# Reading a minibinder interface, edit by edit

The target is a CarD-like/TRCF RNAP-interacting domain-containing protein from Deinococcales, possibly just one domain of it.

Target sequence: MSEVSTLSLNIGDRVVYPSHGAGAIRGISDQEVLGKSQSYFELELFKGGMQVKVPVVHASRLGLRRVTPMELLPELLSNLALPDLDLPAAWTPRHRRELTILQEGDIEVITKLVGTLHRRAQGRTLAVTERAILDDAKRIVATEVSVSKQIEHNAAVAEIDLMLEQVLAPASV

Starting design, a 70-residue minibinder: QSAGDKALEDLFKKIKKYIDDPNVSDEEIKKELNAFLKVLMSMAKEGKATREQWQEYAQLKQDFQKRRNQ

The binder meets the target with its second and third helices. From helix 2, Leu37 rests on target Pro74, Glu75 and Ser78, and Met41 on target Pro74 and Met163. From helix 3, Trp54 lies across target Ser78, Ala81, Met163 and Val167, Lys61 forms a salt bridge with target Glu75, and Arg51 sits near the like-charged target Arg119.

Every structure and outcome here is computed, and none is measured. Each mutant is built from and compared with the incumbent, the best design so far.

## 1. M41Y+K45V

Q: Is M41Y+K45V favourable or unfavourable for binding?

A: Strongly favourable, by prediction, and this mutant becomes the incumbent. Binder Tyr41 keeps methionine's contacts with target Pro74 and Met163, adds Leu77 and hydrogen-bonds to Glu159. Binder Val45 grazes target Glu159 and Leu162, where lysine made no steady contact. Hydrogen bonds to target Gln166 and Glu75 also appear. Tyrosine's ring and hydroxyl plausibly suit this partly polar patch, though the two edits' shares cannot be separated.

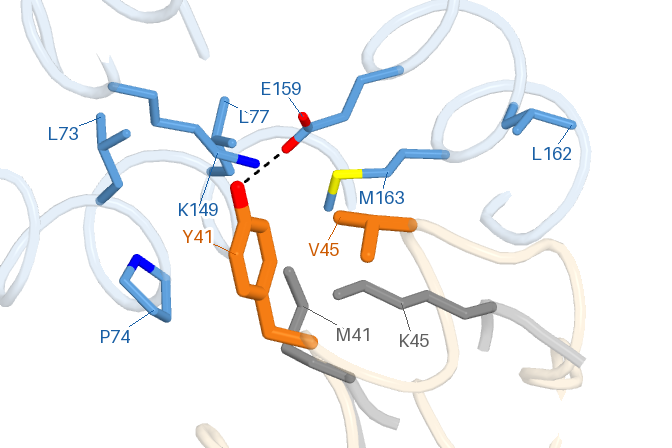
M41Y+K45V near target Pro74, Leu77, Glu159 and Met163, with old side chains gray, new ones orange and target residues blue. Here and below, any dashes link polar atoms that lie close in one sampled model; the discussion ignores those that don't recur across predictions.

## 2. R51M

Q: Does R51M bind more tightly or more loosely than the incumbent?

A: Neither; it is predicted to bind about as well, and the incumbent stays. In helix 3, binder Met51 keeps the backbone hydrogen bond to target Gln166 and the contact with Leu168, trading Ala169 for Pro170. A backbone bond needs no particular side chain, which may explain the tolerance.

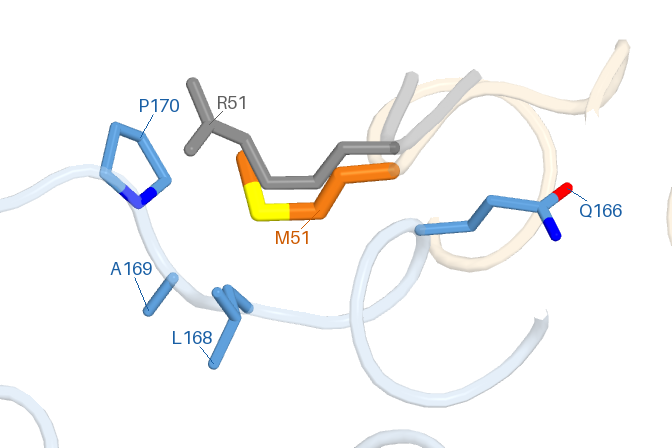
R51M beside target Gln166, Leu168, Ala169 and Pro170.

## 3. L37N+A49R+Q55D

Q: What does L37N+A49R+Q55D do to the interaction?

A: It loosens the predicted interaction and is dropped. Binder Asn37 keeps target Pro74 but loses Glu75, Arg49 in the binder's loop loses alanine's backbone bond to target Gln166, and binder Asp55 makes no steady contact. Binder Tyr57 and Lys61 also release target Glu75. No single edit can be blamed.

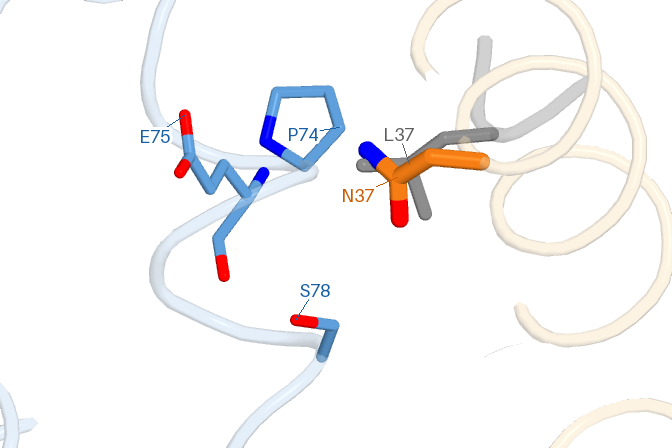
L37N beside target Pro74, Glu75 and Ser78.

## 4. A49D

Q: Does A49D make the binder stick better?

A: Yes, it improves predicted binding and is carried forward. Binder Asp49 only brushes target Gln166, and the backbone bonds to that residue shift from binder Ala44 and Ala49 to Thr50, with Arg51 bonding in a new way. Aspartate may favour a loop shape that presents the backbone better.

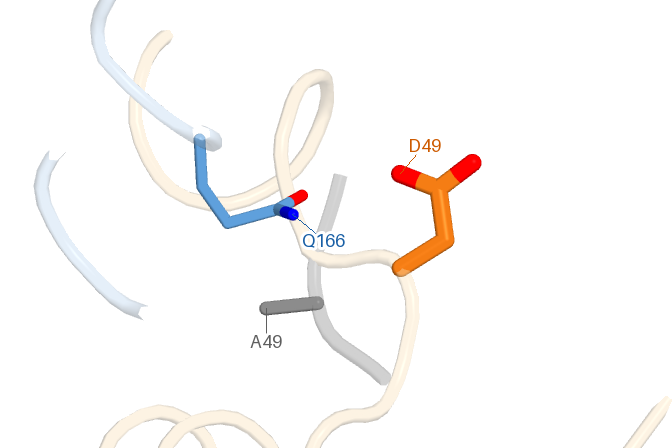
A49D beside target Gln166.

## 5. V45I+G47A+Y57M

Q: Is V45I+G47A+Y57M favourable or unfavourable?

A: Favourable in the model, so all three edits join the incumbent. Binder Ile45 rests on target Glu159 as valine did, and Ala47, like glycine, skims target Leu162. In helix 3, binder Met57 keeps target Ser78 and adds Leu82, while Lys61 gains a hydrogen bond to Ser78. The new hydrophobic contact may help, but this mutant cannot apportion credit.

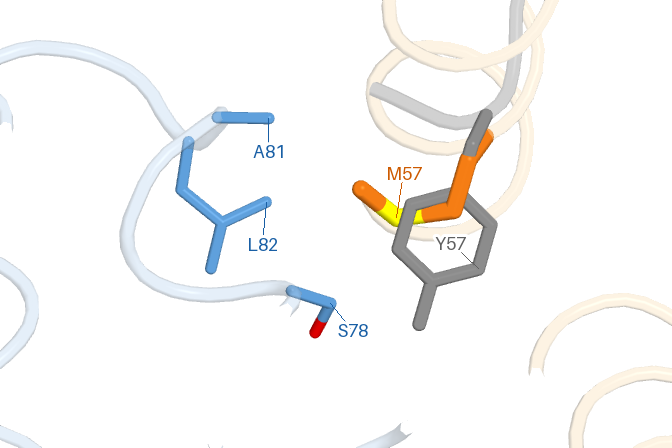
Y57M beside target Ser78, Ala81 and Leu82.

## 6. K48T+W54L+Q62M

Q: Does K48T+W54L+Q62M bind more tightly or more loosely?

A: Much more loosely, by prediction, and it is set aside. Binder Thr48 gains a backbone bond to target Gln166, but Leu54 reaches only target Gln166 and Val167, losing Ser78, Ala81 and Met163. Binder Met62 loses glutamine's contact with target Val173, and Met57 leaves target Leu82. Leucine is probably too small to replace tryptophan, though the edit is not isolated.

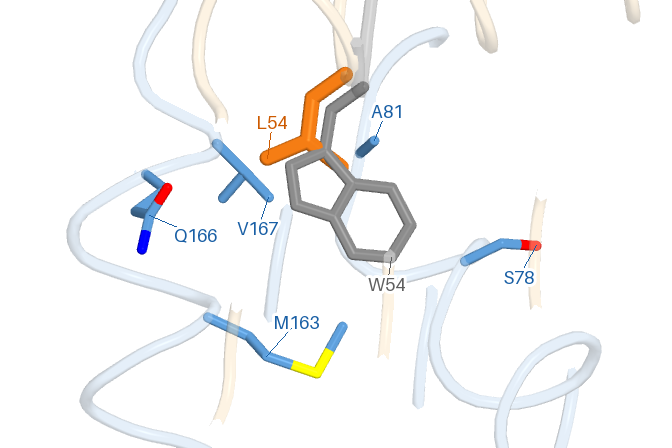
W54L among target Ser78, Ala81, Met163, Gln166 and Val167.

## 7. K48Y+R51Q

Q: What does K48Y+R51Q do to the interaction?

A: The modelled interaction loosens, so the incumbent stands. Binder Tyr48 merely brushes target Gln166, as lysine did. Binder Gln51 keeps its backbone bond to that residue but no longer packs against it, and Met57 loses target Ser78 and Leu82. These distant losses suggest a shift in how the binder sits.

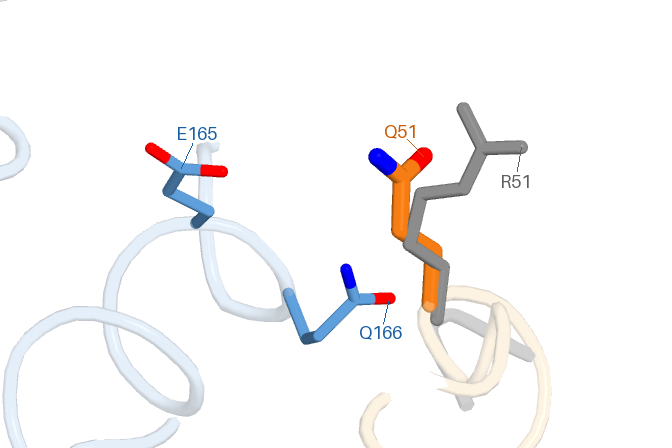
R51Q beside target Glu165 and Gln166.

## 8. D49N

Q: Does D49N make the binder stick better?

A: No, predicted binding gets worse, and Asp49 stays. Either residue only grazes target Gln166. Binder Arg51 gains a bond to the backbone of target Glu165, but Trp54 loses target Ala81 and Met57 loses Leu82. The two side chains are similar in size, so aspartate's charge may matter, though its own contacts do not show why.

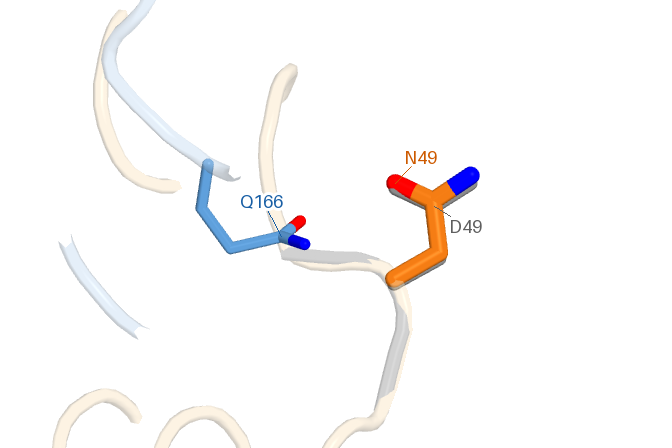
D49N beside target Gln166.

## 9. Q55M

Q: Is Q55M favourable or unfavourable?

A: It is computed to be unfavourable and is not kept. This helix 3 position is peripheral: glutamine skims target Ala169, and methionine skims Pro170. Binder Leu37 even gains target Ser78, so the contacts do not explain the decline.

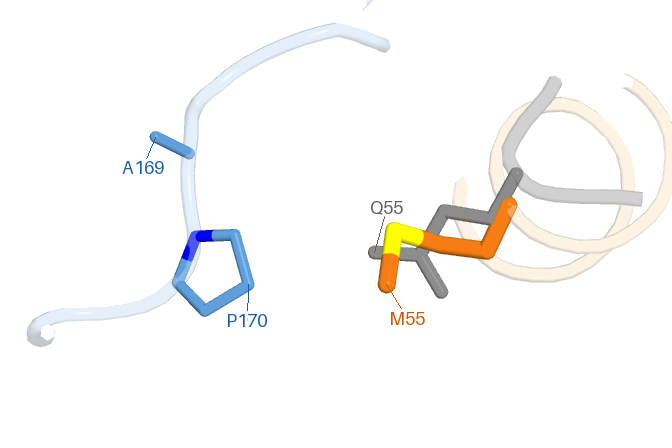
Q55M near target Ala169 and Pro170.

## 10. I45V+W54F

Q: Does I45V+W54F bind more tightly or more loosely?

A: More loosely, the model predicts, and the incumbent remains. Binder Val45 still rests on target Glu159. Binder Phe54 holds target Met163 and Val167 and adds Gln166, but loses Ser78 and Ala81, while Met57 loses target Leu82. A single ring seems too short to span tryptophan's patch, although valine may contribute.

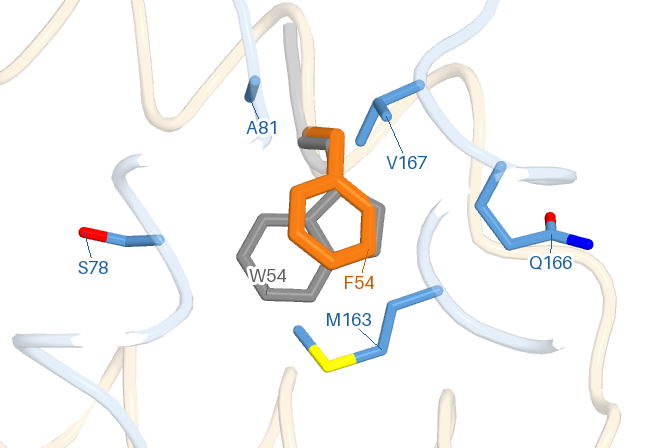
W54F among target Ser78, Ala81, Met163, Gln166 and Val167.

## 11. I45K

Q: What does I45K do to the interaction?

A: It greatly loosens the predicted interaction and is discarded. Binder Lys45 still lies against target Glu159, but forms no salt bridge and brings its positive charge close to target Lys149. Binder Met57 loses target Ser78 and Leu82. Repulsion is a likely cause, despite the inviting glutamate.

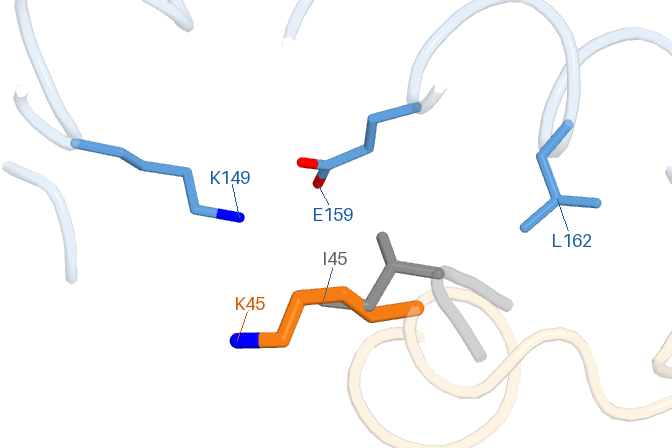
I45K near target Lys149, Glu159 and Leu162.

## 12. W54M+Q62F

Q: Does W54M+Q62F make the binder stick better?

A: No, binding is expected to weaken, and neither edit is kept. Binder Met54 touches target Gln166 and Val167 but gives up Ser78, Ala81 and Met163, and binder Phe62 loses target Val173. New contacts, including a salt bridge from binder Lys30 to target Glu75, apparently fail to compensate.

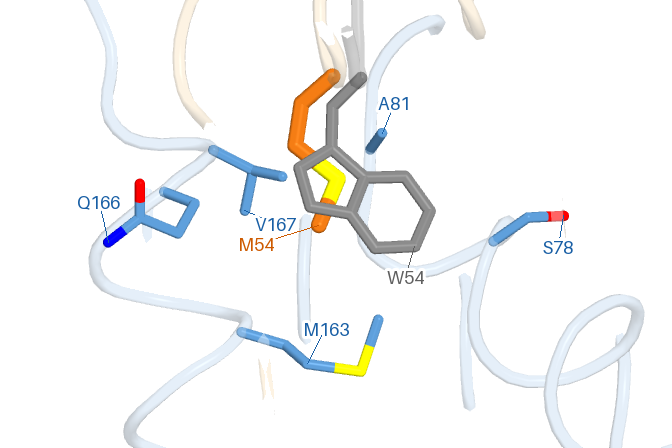
W54M among target Ser78, Ala81, Met163, Gln166 and Val167.

## 13. Y41I

Q: Is Y41I favourable or unfavourable?

A: Strongly unfavourable by prediction, so Tyr41 stays. The mutant cannot be placed reliably on the target. In the incumbent, tyrosine packs against target Pro74, Leu77 and Met163 and hydrogen-bonds to Lys149 and Glu159. Isoleucine is shorter and lacks a hydroxyl, so it presumably cannot do both jobs.

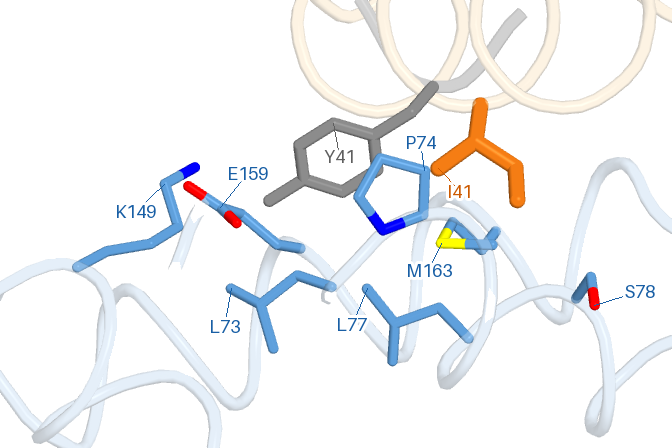
Y41I near target Pro74, Leu77, Lys149, Glu159 and Met163.

## 14. Y41K+A44L

Q: Does Y41K+A44L bind more tightly or more loosely?

A: Far more loosely in the prediction, and it is rejected. With no trustworthy bound arrangement, new contacts are unknown. Binder Lys41 would bring charge to a largely hydrophobic patch, and Leu44 might crowd target Leu162 and Met163, which alanine just touches.

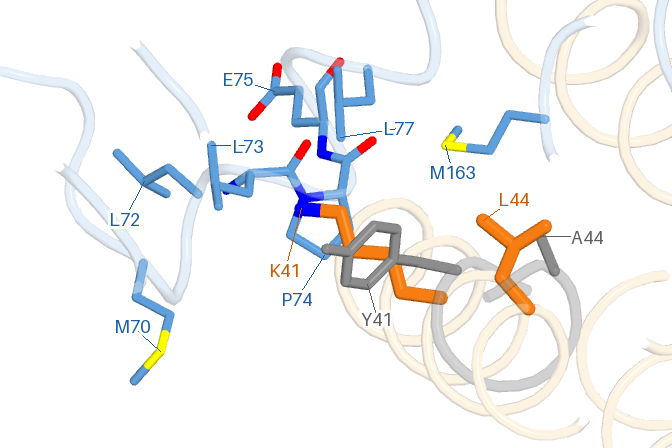
Y41K+A44L laid onto the incumbent's pose, near target Leu73, Pro74, Leu77 and Met163.

## 15. Y41M+A47G+M57Y

Q: What does Y41M+A47G+M57Y do to the interaction?

A: The computed interaction loosens sharply, and the incumbent holds. All three edits restore starting residues, and the binder's placement becomes uncertain. Methionine cannot reproduce binder Tyr41's hydrogen bonds to target Lys149 and Glu159, but the other reversions may also contribute.

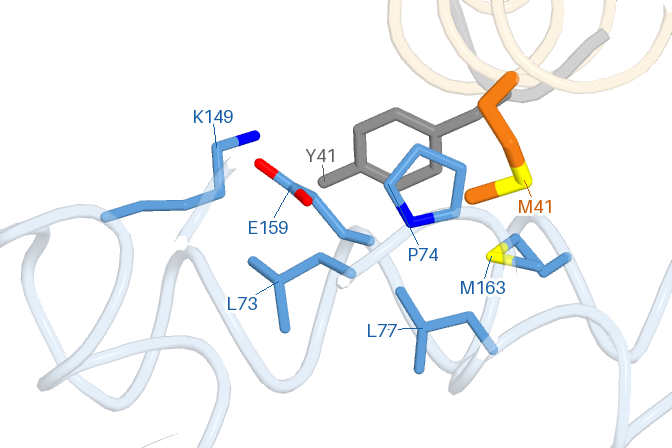
Y41M near target Pro74, Leu77, Lys149, Glu159 and Met163.

## 16. I45R+K61V

Q: Does I45R+K61V make the binder stick better?

A: No, predicted binding is far worse, with no dependable pose, and both edits are dropped. Binder Arg45 would return positive charge near target Lys149, while valine cannot make binder Lys61's hydrogen bond to target Ser78. Either could be responsible.

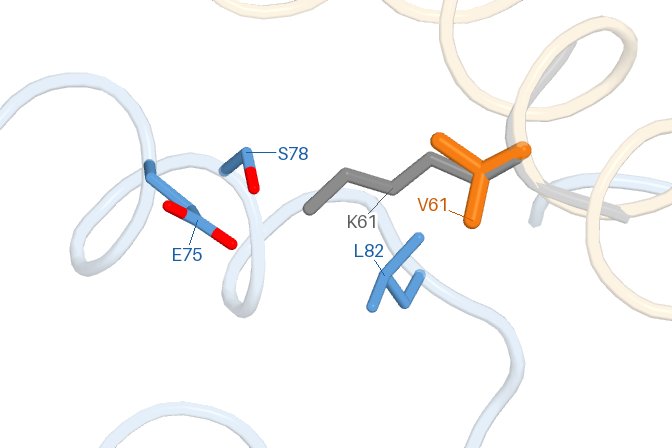
K61V laid onto the incumbent's pose, near target Glu75, Ser78 and Leu82.

## 17. M57Y

Q: Is M57Y favourable or unfavourable?

A: Unfavourable in the model, so Met57 is retained. Binder Tyr57 keeps target Ser78 but misses Leu82, and binder Lys61 loses its bond to Ser78. Flexible methionine appears to fit better than a rigid ring, supporting a role for Y57M in mutant 5.

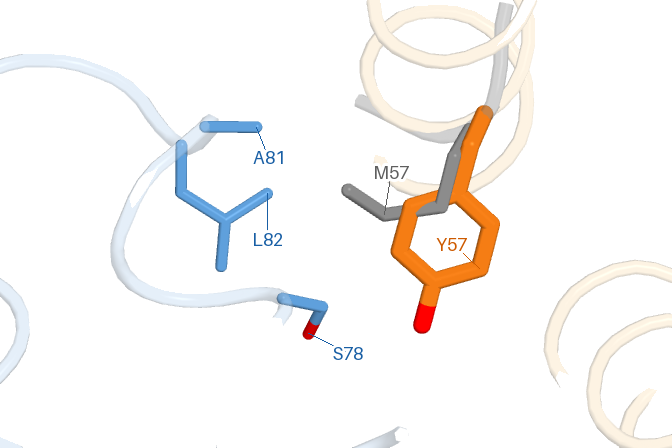
M57Y beside target Ser78, Ala81 and Leu82.

## 18. T50V

Q: Does T50V bind more tightly or more loosely?

A: Much more loosely, by prediction, and Thr50 stays. In the binder's loop, valine keeps the backbone bond to target Gln166 but replaces threonine's side-chain hydrogen bond with simple packing. Binder Trp54 loses target Ala81, and Met57 loses Leu82. Since valine matches threonine's shape, the hydroxyl probably matters.

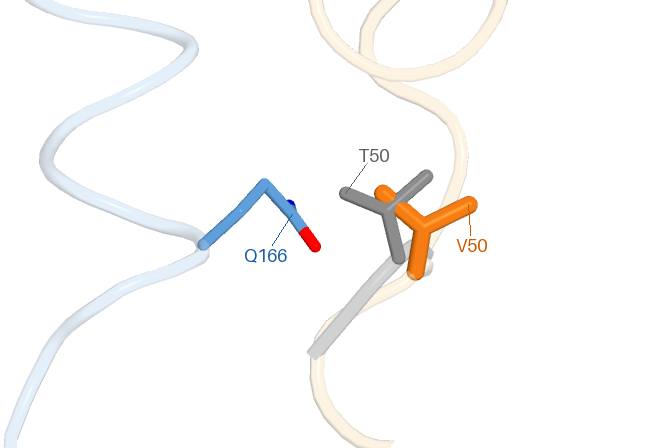
T50V beside target Gln166.

## What this target wants

The best design is mutant 5, which carries M41Y+K45I+G47A+A49D+Y57M relative to the start. It is predicted to bind far better than the start, with a confidently modelled interface.

Final sequence: QSAGDKALEDLFKKIKKYIDDPNVSDEEIKKELNAFLKVLYSMAIEAKDTREQWQEMAQLKQDFQKRRNQ

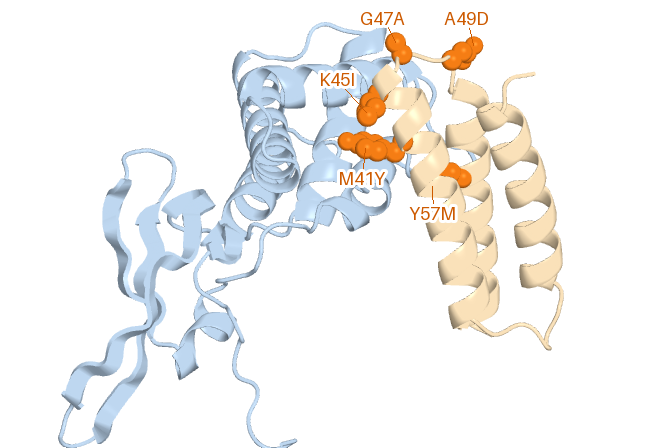
The final complex, with the target pale blue, the binder pale orange and side chains that differ from the start as orange spheres.

The predictions favour two aromatic anchors on the binder. Tyr41 combines packing on target Pro74, Leu77 and Met163 with hydrogen bonds to Lys149 and Glu159. Trp54 spans target Ser78, Ala81, Met163 and Val167, although its replacements were only tried alongside other edits.

Around these, they favour an uncharged, branched side chain at binder position 45, a flexible hydrophobic one at 57 to reach target Leu82, and a loop with Asp49 and Thr50, whose hydroxyl bonds to target Gln166. Binder Leu37, Lys61 and Gln62 supply supporting contacts, while position 51 bonds through its backbone and accepted methionine in an earlier incumbent.

The predictions argue against shrinking either anchor, placing positive charge near target Lys149, or removing binder Thr50's hydroxyl.